Mutating a minibinder against a Mucilaginibacter VOC domain-containing protein

The target is a VOC domain-containing protein from Mucilaginibacter.

Target sequence: MKKIEGLRKIAIRLNGTTSKAYEMLAENVIGSKKILAAPGLTVYVLVDGTIMELYGPGADFPAYLFADSDVVVSYRVSNLDEALVELTRSGAEVVAVMDCDQGSFRFCHIRITGQSLFGIYEERELSTAS

Starting binder sequence: HLSKEEEEEARKALKKEIEVLREAADDVEANIDDMTKSELKIVLFYLDNLSKRFEKAAAKVEELSEELEKSTKEVAKRVKALMKELKERIQQ

Modelled complex:
């Protein structure tokens, strides 16, 4: 399995009474920037490149995403296919795969027996000469 | 192959997804000039995901009113154009 390269994405499910508190926290983190606001979904980027994905009340998301926890962490890997081969050989279950047709991200959610769901994703460089 | 109740829920879900895309597009357009290439890539990822959710919701609806069909086509065109603009800015 190749080394994880440090960027993370944190998905958080909020209930109606807590969503304002998490938004206030995210907006007060030094260097954070809200890069998307849509009904039920707010996305921040922190100064270290961490993505915070906040699902508020009434948000729509895949049923599997928060089945285990209200917080789901995803890790960037250098090669998603290699990571998946190694994880599945070790008994991990691939719960979902999401390809971004319009960009460079490939995303996968994984469950290991006895552990909560987590994500892994790969960012491929878009060709600048294309 | 949907019941009448399932068809009404599908229409309601489609209307919700249209609203989500419209507001997301409004927000992206308001901020697009202040984003770095890294931020544009992240926004493109989310906009693509929201667009795919919308397409799934639209595909489940068997009967669209003229108003809902018009809204569906308008938001689809708008989001496609916006994603194209995002890709152009990323590649500058």
């Amino acid at each position: 399995m190749k080394k994880i390269e440090g960027l993370r994405k944190i998905a958080i499910r909020l209930n109606g009474t807590t969503s304002k508190a998490y938004e206030m926290l995210a907006e007060n983190v030094i260097g954070s920037k809200k890069i998307l606001a849509a009904p039920g979904l707010t996305v921040y980027v922190l100064v270290d490149g961490t993505i915070m994905e906040l699902y508020g009340p009434g948000a729509d998301f895949p049923a599997y995403l928060f089945a285990d926890s209200d917080v789901v962490v995803s890790y960037r890997v250098s090669n998603l296919d290699e990571a998946l081969v190694e994880l599945t050989r070790s008994g991990a279950e691939v719960v979902a795969v999401m390809d971004c047709d319009q960009g460079s991200f490939r995303f996968c959610h994984i469950r290991i027996t006895g552990q909560s769901l987590f994500g892994i994703y790969e960012e491929r460089e878009l060709s600048t000469a294309s | 192959h949907l019941s009448k109740e399932e068809e009404e829920e599908a229409r309601k879900a489609l209307k919700k997804e249209i609203e989500v895309l419209r507001e997301a597009a409004d927000d992206v357009e308001a901020n697009i000039d202040d984003m770095t290439k890294s931020e544009l890539k992240i926004v493109l990822f989310y906009l693509d995901n929201l667009s795919k959710r919308f397409e799934k919701a639209a595909a489940k609806v068997e009967e669209l009113s003229e108003e809902l069909e018009k809204s569906t086509k308008e938001v689809a065109k708008r989001v496609k154009a916006l994603m194209k603009e995002l890709k152009e800015r990323i590649q500058q």

All structures and binding outcomes here are computed predictions, with no experiment behind them.

1. The first mutant has arginine in place of Lys16, glutamate in place of Asp34, arginine in place of Lys52 and serine in place of Arg53. The original residues hydrogen-bond to target Gly58, Lys33, Asp99 and Asp60, respectively. Computed binding goes down, and the starting design remains the parent sequence. Glu34 keeps the loop's backbone bond and Ser53 still bonds to target Asp60, but Arg16 only grazes Asp60, and Arg52 trades its bond for packing on target Cys100. Losing bonds to the target backbone may be the cost, though the four effects cannot be separated.

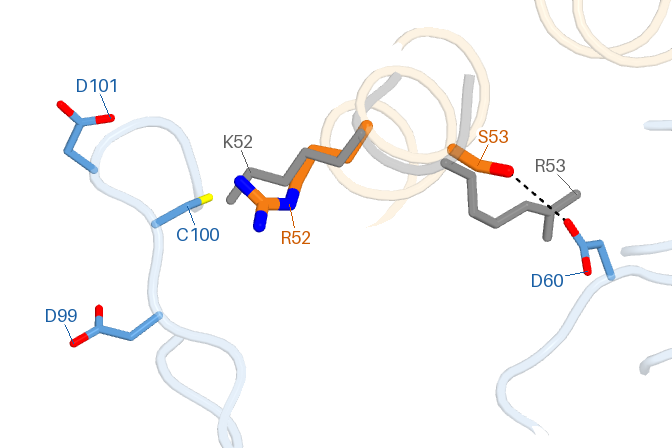
Arginine in place of Lys52 and serine in place of Arg53, with old side chains gray, new ones orange, and target Asp60, Asp99, Cys100 and Asp101 blue. Each close-up shows one of several predicted models, with close polar atoms joined by dashes; the description keeps to bonds found in a majority of the models.

2. Next comes isoleucine in place of Asp27, a helix 1 residue that lies against target Leu36 and Ala37 and hydrogen-bonds to the Ala37 backbone. This is a far poorer predicted binder. No reliable pose emerges, so there are no new contacts to inspect. Possibly the branched side chain gives up the hydrogen bond without fitting this target strand well enough to compensate.

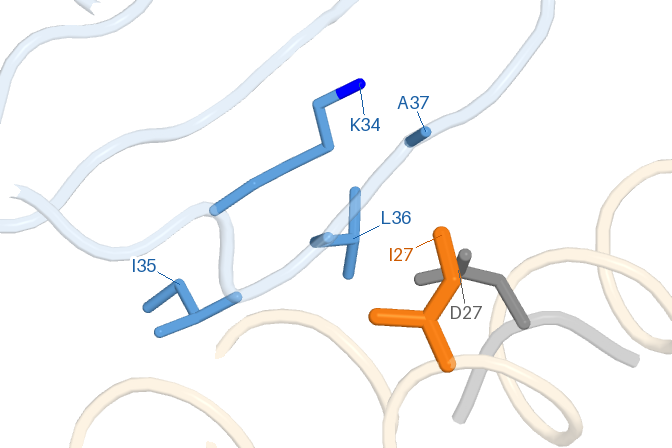
Isoleucine in place of Asp27, beside target Lys34, Ile35, Leu36 and Ala37.

3. One helical turn away, this mutant puts phenylalanine in place of Glu23, which rests on target Pro39. The calculation disfavors it. The ring reaches target Ala37, Ala38 and Pro39, and binder Asn49 picks up target Met98. The added contacts do not explain the loss, but they show that touching more of the target is no guarantee of improvement.

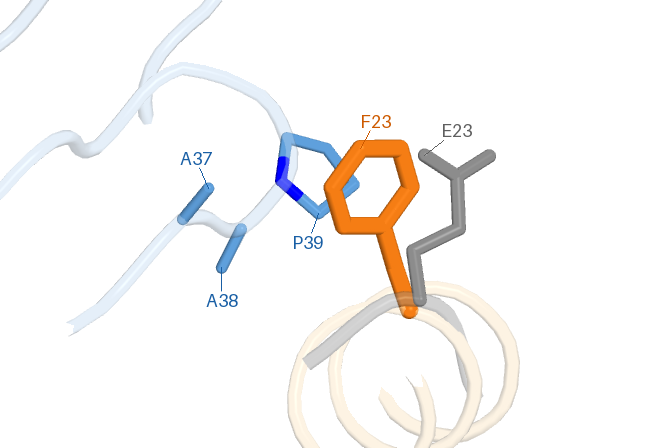
Phenylalanine in place of Glu23, with target Ala37, Ala38 and Pro39.

4. Four mutations come together: valine in place of Ala24, tyrosine in place of Asp27, tryptophan in place of Asp34 and glycine in place of Tyr46. The first three sites line the target strand from Lys33 to Ala38, while Tyr46, on helix 2, contacts target Leu36, Val43 and Ile51 and hydrogen-bonds to Glu53. The result is a large predicted loss, with no dependable placement of the binder. Glycine is a reasonable suspect, since it removes a well-packed ring and tends to destabilize helices, but it is not tested alone.

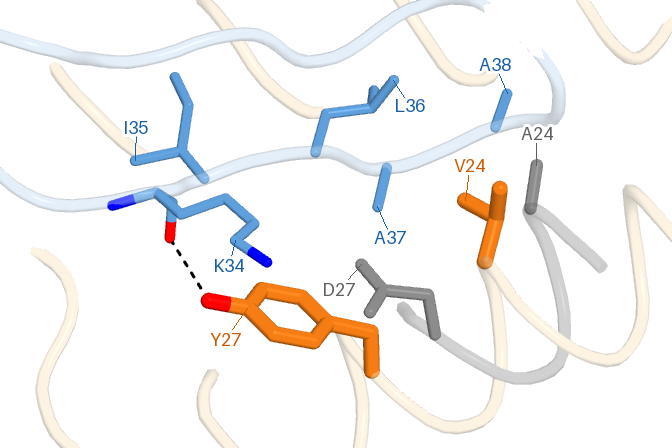
Tyrosine in place of Asp27 and valine in place of Ala24, along target Lys34 through Ala38.

5. Here the mutation is glutamate in place of Ala24, whose methyl group on helix 1 just brushes target Leu36, Ala37 and Ala38. Computed binding drops sharply. Glu24 packs against Leu36, but binder Asp27 loses its packing on that strand, and binder Arg53 loses its bond to target Asp60. A longer, charged side chain probably fits badly against this nonpolar patch and disturbs the surrounding contacts.

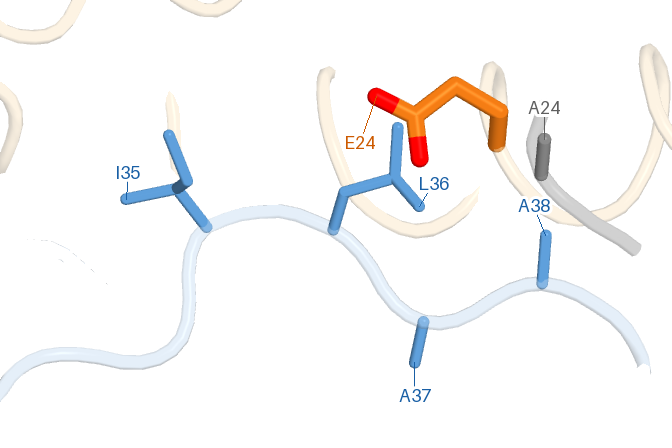
Glutamate in place of Ala24, facing target Ile35, Leu36, Ala37 and Ala38.

6. This mutant carries glutamate in place of Asp27, proline in place of Leu44, asparagine in place of Tyr46 and asparagine in place of Asp48. Asp27 and Tyr46 both touch target Leu36, while Leu44 and Asp48 meet the target loop around Gln102. It is far inferior by the score, and its pose is too uncertain to read. Proline may distort helix 2, and asparagine cannot fill the space of a tyrosine, although neither can be singled out.

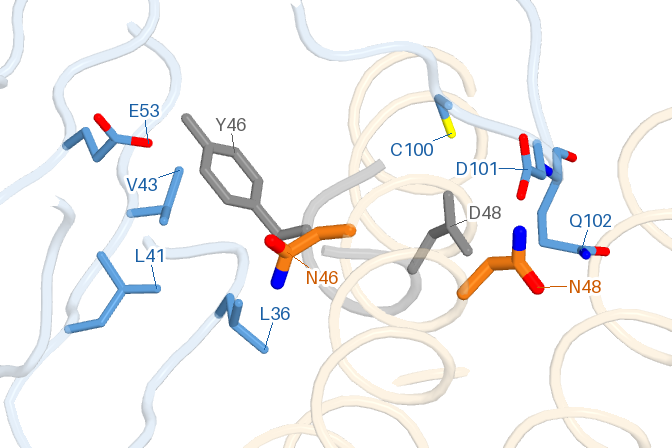
Asparagine in place of both Tyr46 and Asp48, overlaid on the parent's pose, with target residues including Leu36, Val43, Glu53, Cys100 and Gln102.

7. Threonine goes in place of Asp48, which sits on helix 2 against target Cys100 and Gln102. Computed binding is about level, so the parent sequence stays. Thr48 keeps both contacts and adds target Gly103. Nearby, binder Lys41 gains a hydrogen bond to target Ser104, while binder Lys52 loses its bond to target Asp99. These and other small shifts appear to cancel.

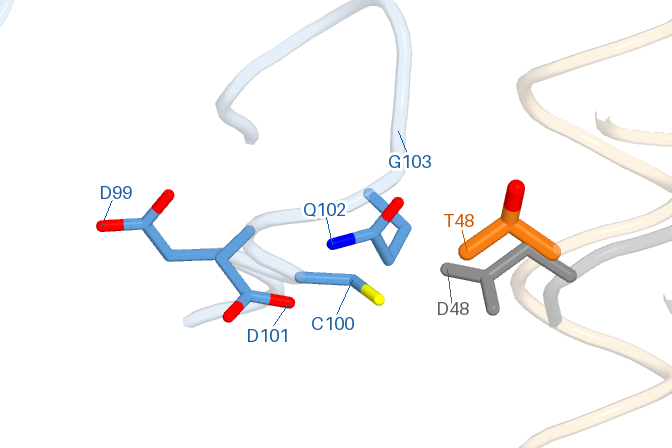
Threonine in place of Asp48, next to target Asp99 through Gly103.

8. The next mutant has arginine in place of Ser38, a residue near the start of helix 2 with no consistent target contact. It is a better predicted binder and becomes the parent sequence. Arg38 hydrogen-bonds to the backbone of target Gly49 and forms a salt bridge with target Glu123, while binder Lys41 moves its own salt bridge from Glu123 to Glu125. Arginine's length and charge likely let it reach partners that serine cannot, so both target glutamates are now paired.

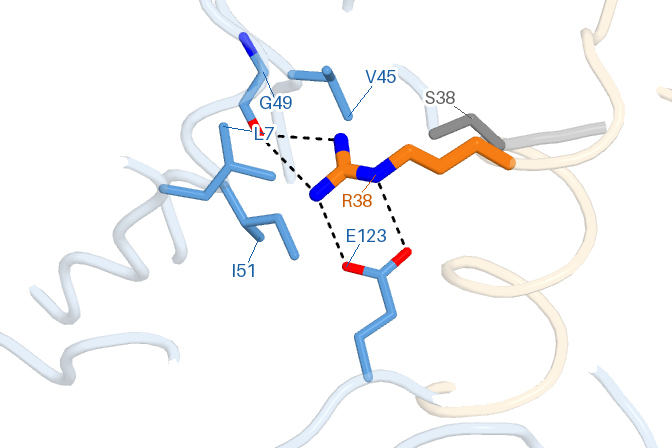
Arginine in place of Ser38, among target Leu7, Val45, Gly49, Ile51 and Glu123.

9. With Arg38 carried forward, glutamine goes in place of Asp48, which still leans on target Cys100 and Gln102. The calculation has no real preference, and the mutation is not kept. Gln48 only skims target Asp101, and binder Leu44 and Met83 lose their packing on Gln102. This part of the interface seems to tolerate some loosening.

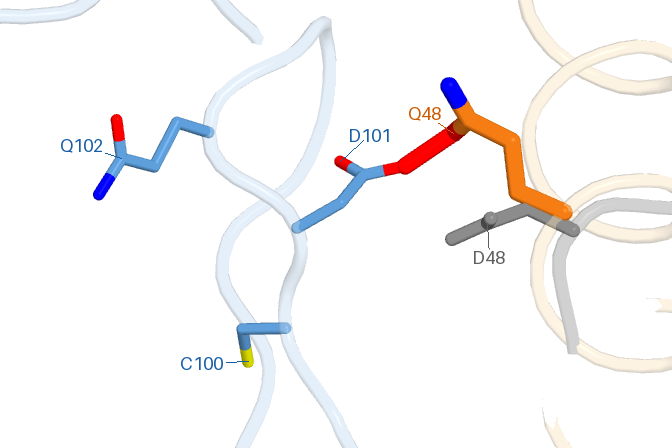
Glutamine in place of Asp48, with target Cys100, Asp101 and Gln102.

10. On helix 1, phenylalanine goes in place of Val20, which contacts target Pro39. The mutant is inferior by the score. Phe20 meets the same proline and finds no new partner, so the contacts offer no clear explanation. The ring may simply be an awkward size for the site.

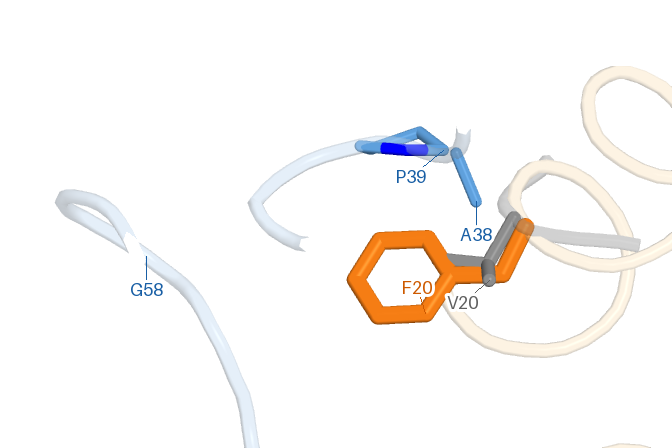
Phenylalanine in place of Val20, near target Ala38, Pro39 and Gly58.

11. This mutant combines arginine in place of Glu19, phenylalanine in place of Asp27, arginine in place of Lys41 and threonine in place of Asn49. In the parent, Glu19 has no steady partner, Asp27 holds target Leu36 and Ala37, Lys41 pairs with target Glu125, and Asn49 grazes target Met98. Computed binding goes up, and all four mutations enter the parent sequence. Phe27 lies along target Lys34 through Ala37, and Arg19 reaches target Pro39. Arg41 packs against target Ser104 and Glu125 and forms a salt bridge with Glu123. Thr49 makes no lasting contact, while binder Met35 gains packing on target Ile35. The broad ring at position 27 plausibly makes up for the aspartate's lost hydrogen bond, but the credit belongs to the set.

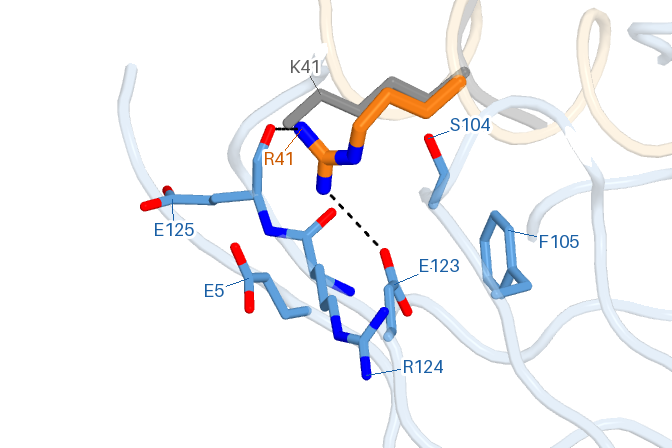
Arginine in place of Lys41, with target residues including Ser104, Phe105, Glu123 and Glu125.

12. Near the end of helix 3, arginine goes in place of Gln91, which lightly touches target Ser127. There is no appreciable predicted gain or loss, and the parent sequence stands. Arg91 makes an equally faint contact with target Thr128, suggesting that this site is too peripheral to matter much.

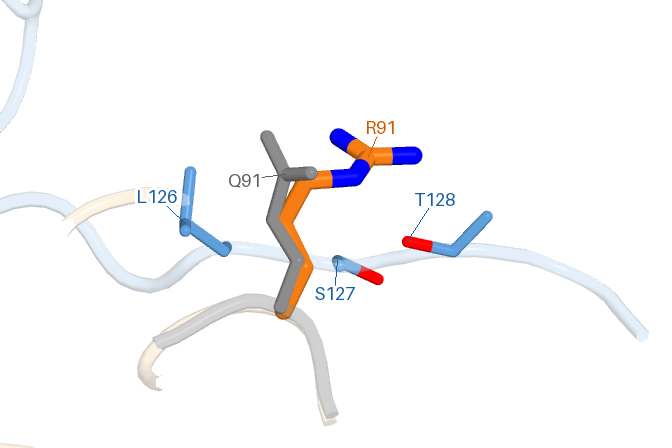
Arginine in place of Gln91, beside target Leu126, Ser127 and Thr128.

13. The mutations here are alanine in place of Arg38, phenylalanine in place of Tyr46, asparagine in place of Asp48 and threonine in place of Ile90. Arg38 engages target Gly49 and Glu123, Tyr46 bonds to target Glu53, Asp48 bonds to the backbone of target Asp101, and Ile90 brushes target Ser127. The calculation strongly disfavors this mutant. All of those polar interactions vanish, although Phe46 and Asn48 preserve the packing at their sites and Thr90 stays marginal. Given mutant 8, removing Arg38 likely accounts for part of the loss, and the missing tyrosine hydroxyl may add to it.

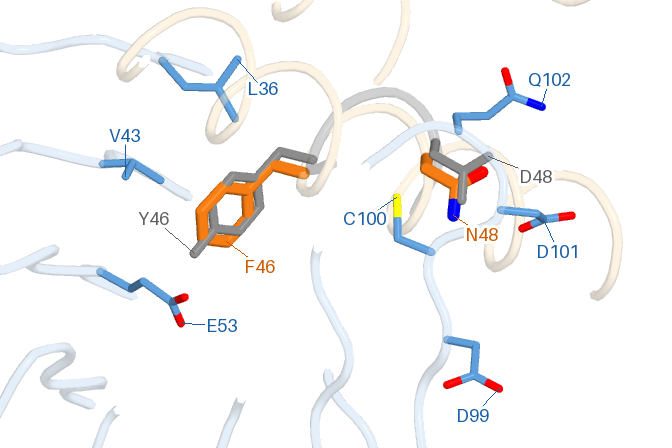
Phenylalanine in place of Tyr46 and asparagine in place of Asp48, with target Leu36, Val43, Glu53 and Asp99 through Gln102.

14. Lysine returns in place of Arg41, which contacts target Ser104 and Glu125 and pairs with Glu123. The two designs are about even by the score, so Arg41 stays. Lys41 retains only the Ser104 contact. The salt bridge from this position therefore looks dispensable, perhaps because binder Arg38 already pairs with Glu123, and the gain in mutant 11 probably owes more to its other mutations.

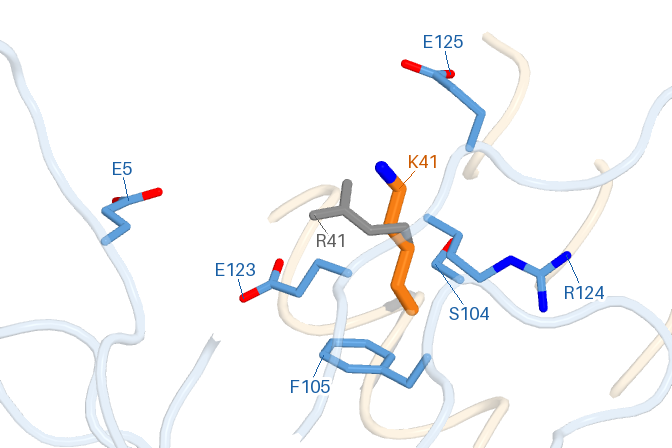
Lysine in place of Arg41, with target residues including Ser104, Glu123 and Glu125.

15. This mutant has phenylalanine in place of Arg41, serine in place of Ile42, phenylalanine in place of Leu44 and proline in place of Lys87. Arg41 pairs with target Glu123, Ile42 nestles among target Ile35, Ile51 and Phe105, and Leu44 and Lys87 both contact target Gln102. It is a poorer predicted binder. Both new rings and the proline reach target Leu126, but Ser42 hardly meets its hydrophobic neighbors, and binder Arg38 loses its bond to target Gly49. Extra packing at the edge probably cannot replace Ile42, though proline may also disturb helix 3.

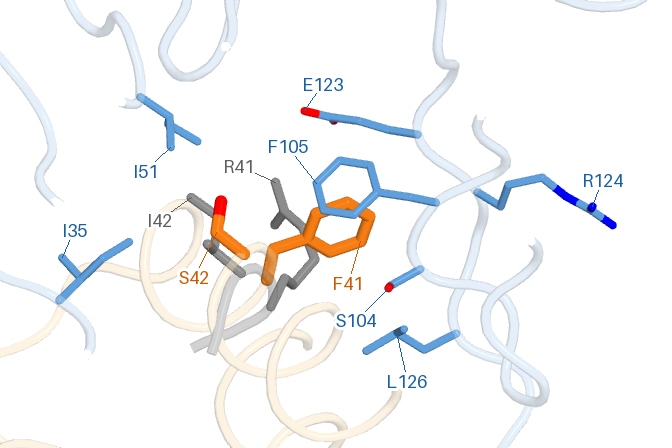
Phenylalanine in place of Arg41 and serine in place of Ile42, with target residues including Ile35, Ile51, Phe105, Glu123 and Leu126.

16. Tyrosine goes in place of Leu44, which rests against target Gln102 from helix 2. Computed binding scarcely moves, and leucine is retained. Tyr44 shifts to target Cys100, while a few other contacts drop out, including the salt bridge from binder Lys52 to target Asp101. The position apparently has room for a ring without benefiting from one.

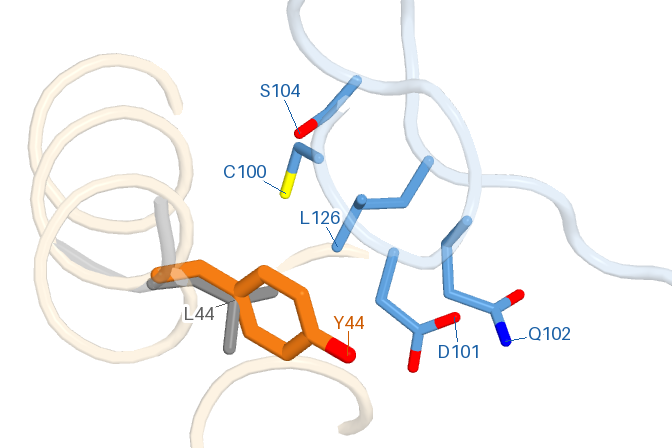
Tyrosine in place of Leu44, near target Cys100, Asp101, Gln102, Ser104 and Leu126.

17. The next set is methionine in place of Ala24, phenylalanine in place of Tyr46, glutamate in place of Asp48 and lysine in place of Gln91. Ala24 and Gln91 touch the target only lightly, whereas Tyr46 and Asp48 hydrogen-bond to target Glu53 and Asp101, respectively. The outcome is a predicted loss. Met24 packs against target Leu36 and Ala38, Glu48 keeps the backbone bond, and Lys91 remains peripheral. Phe46 adds target Leu41 but cannot hydrogen-bond to Glu53, and binder Met35 loses target Ile35. The missing hydroxyl or crowding at position 24 could be responsible.

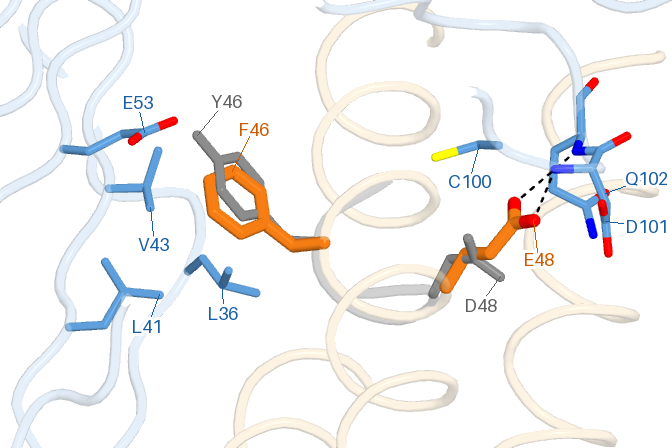
Phenylalanine in place of Tyr46 and glutamate in place of Asp48, with target residues including Leu36, Leu41, Val43, Glu53 and Asp101.

18. Early in helix 1, phenylalanine goes in place of Ala10, which has no regular contact with the target. Predicted binding is essentially unchanged, and the mutation is left out. Phe10 finds no partner either, presumably because it sits too far from the interface.

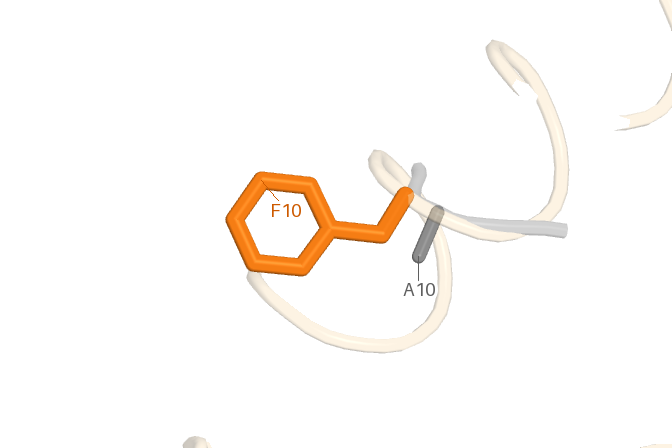
Phenylalanine in place of Ala10, with no target residue near enough to draw.

The best design overall is mutant 11, a far better predicted binder than the starting design. It carries arginine in place of Glu19, Ser38 and Lys41, phenylalanine in place of Asp27 and threonine in place of Asn49, and its interface is modelled with confidence.

Final binder sequence: HLSKEEEEEARKALKKEIRVLREAADFVEANIDDMTKRELRIVLFYLDTLSKRFEKAAAKVEELSEELEKSTKEVAKRVKALMKELKERIQQ

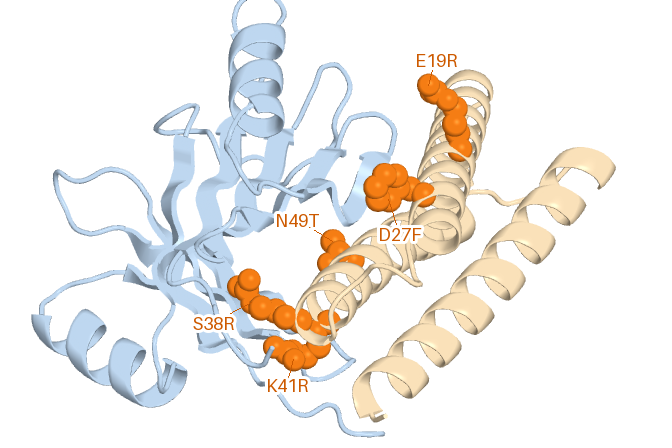
The whole final complex, with the target pale blue, the binder pale orange and the side chains that differ from the start as orange spheres.

For this target, the predictions favor a binder whose helix 2 lays hydrophobic side chains on the target's strands. Binder Ile42 meets target Ile35, Ile51 and Phe105, and binder Phe45 meets target Cys100, Phe105 and Phe107. Binder Tyr46 covers target Leu36 and Val43 while bonding to Glu53. The case for these three is indirect: Phe45 is never mutated, and Ile42 and Tyr46 change only in combinations, all of them disfavored. The clearest single preference is arginine at binder position 38, reaching target Glu123 and the Gly49 backbone.

On helix 1, the favored arrangement has valine at 20 and glutamate at 23 against target Pro39, and a small alanine at 24. Phenylalanine at 27 lies along target Lys34 through Ala37, though its benefit is seen only as part of a set. Other binder positions are more permissive: 41 accepts lysine or arginine, 44 leucine or tyrosine, and 48 aspartate, threonine or glutamine, while the single mutations at 10 and 91 make little difference.

The predictions argue against phenylalanine at 20 or 23, glutamate at 24 and isoleucine at 27. With less certainty, they also discourage shrinking Arg38 or Ile42, removing the ring or hydroxyl of Tyr46, and putting proline or glycine into the helices.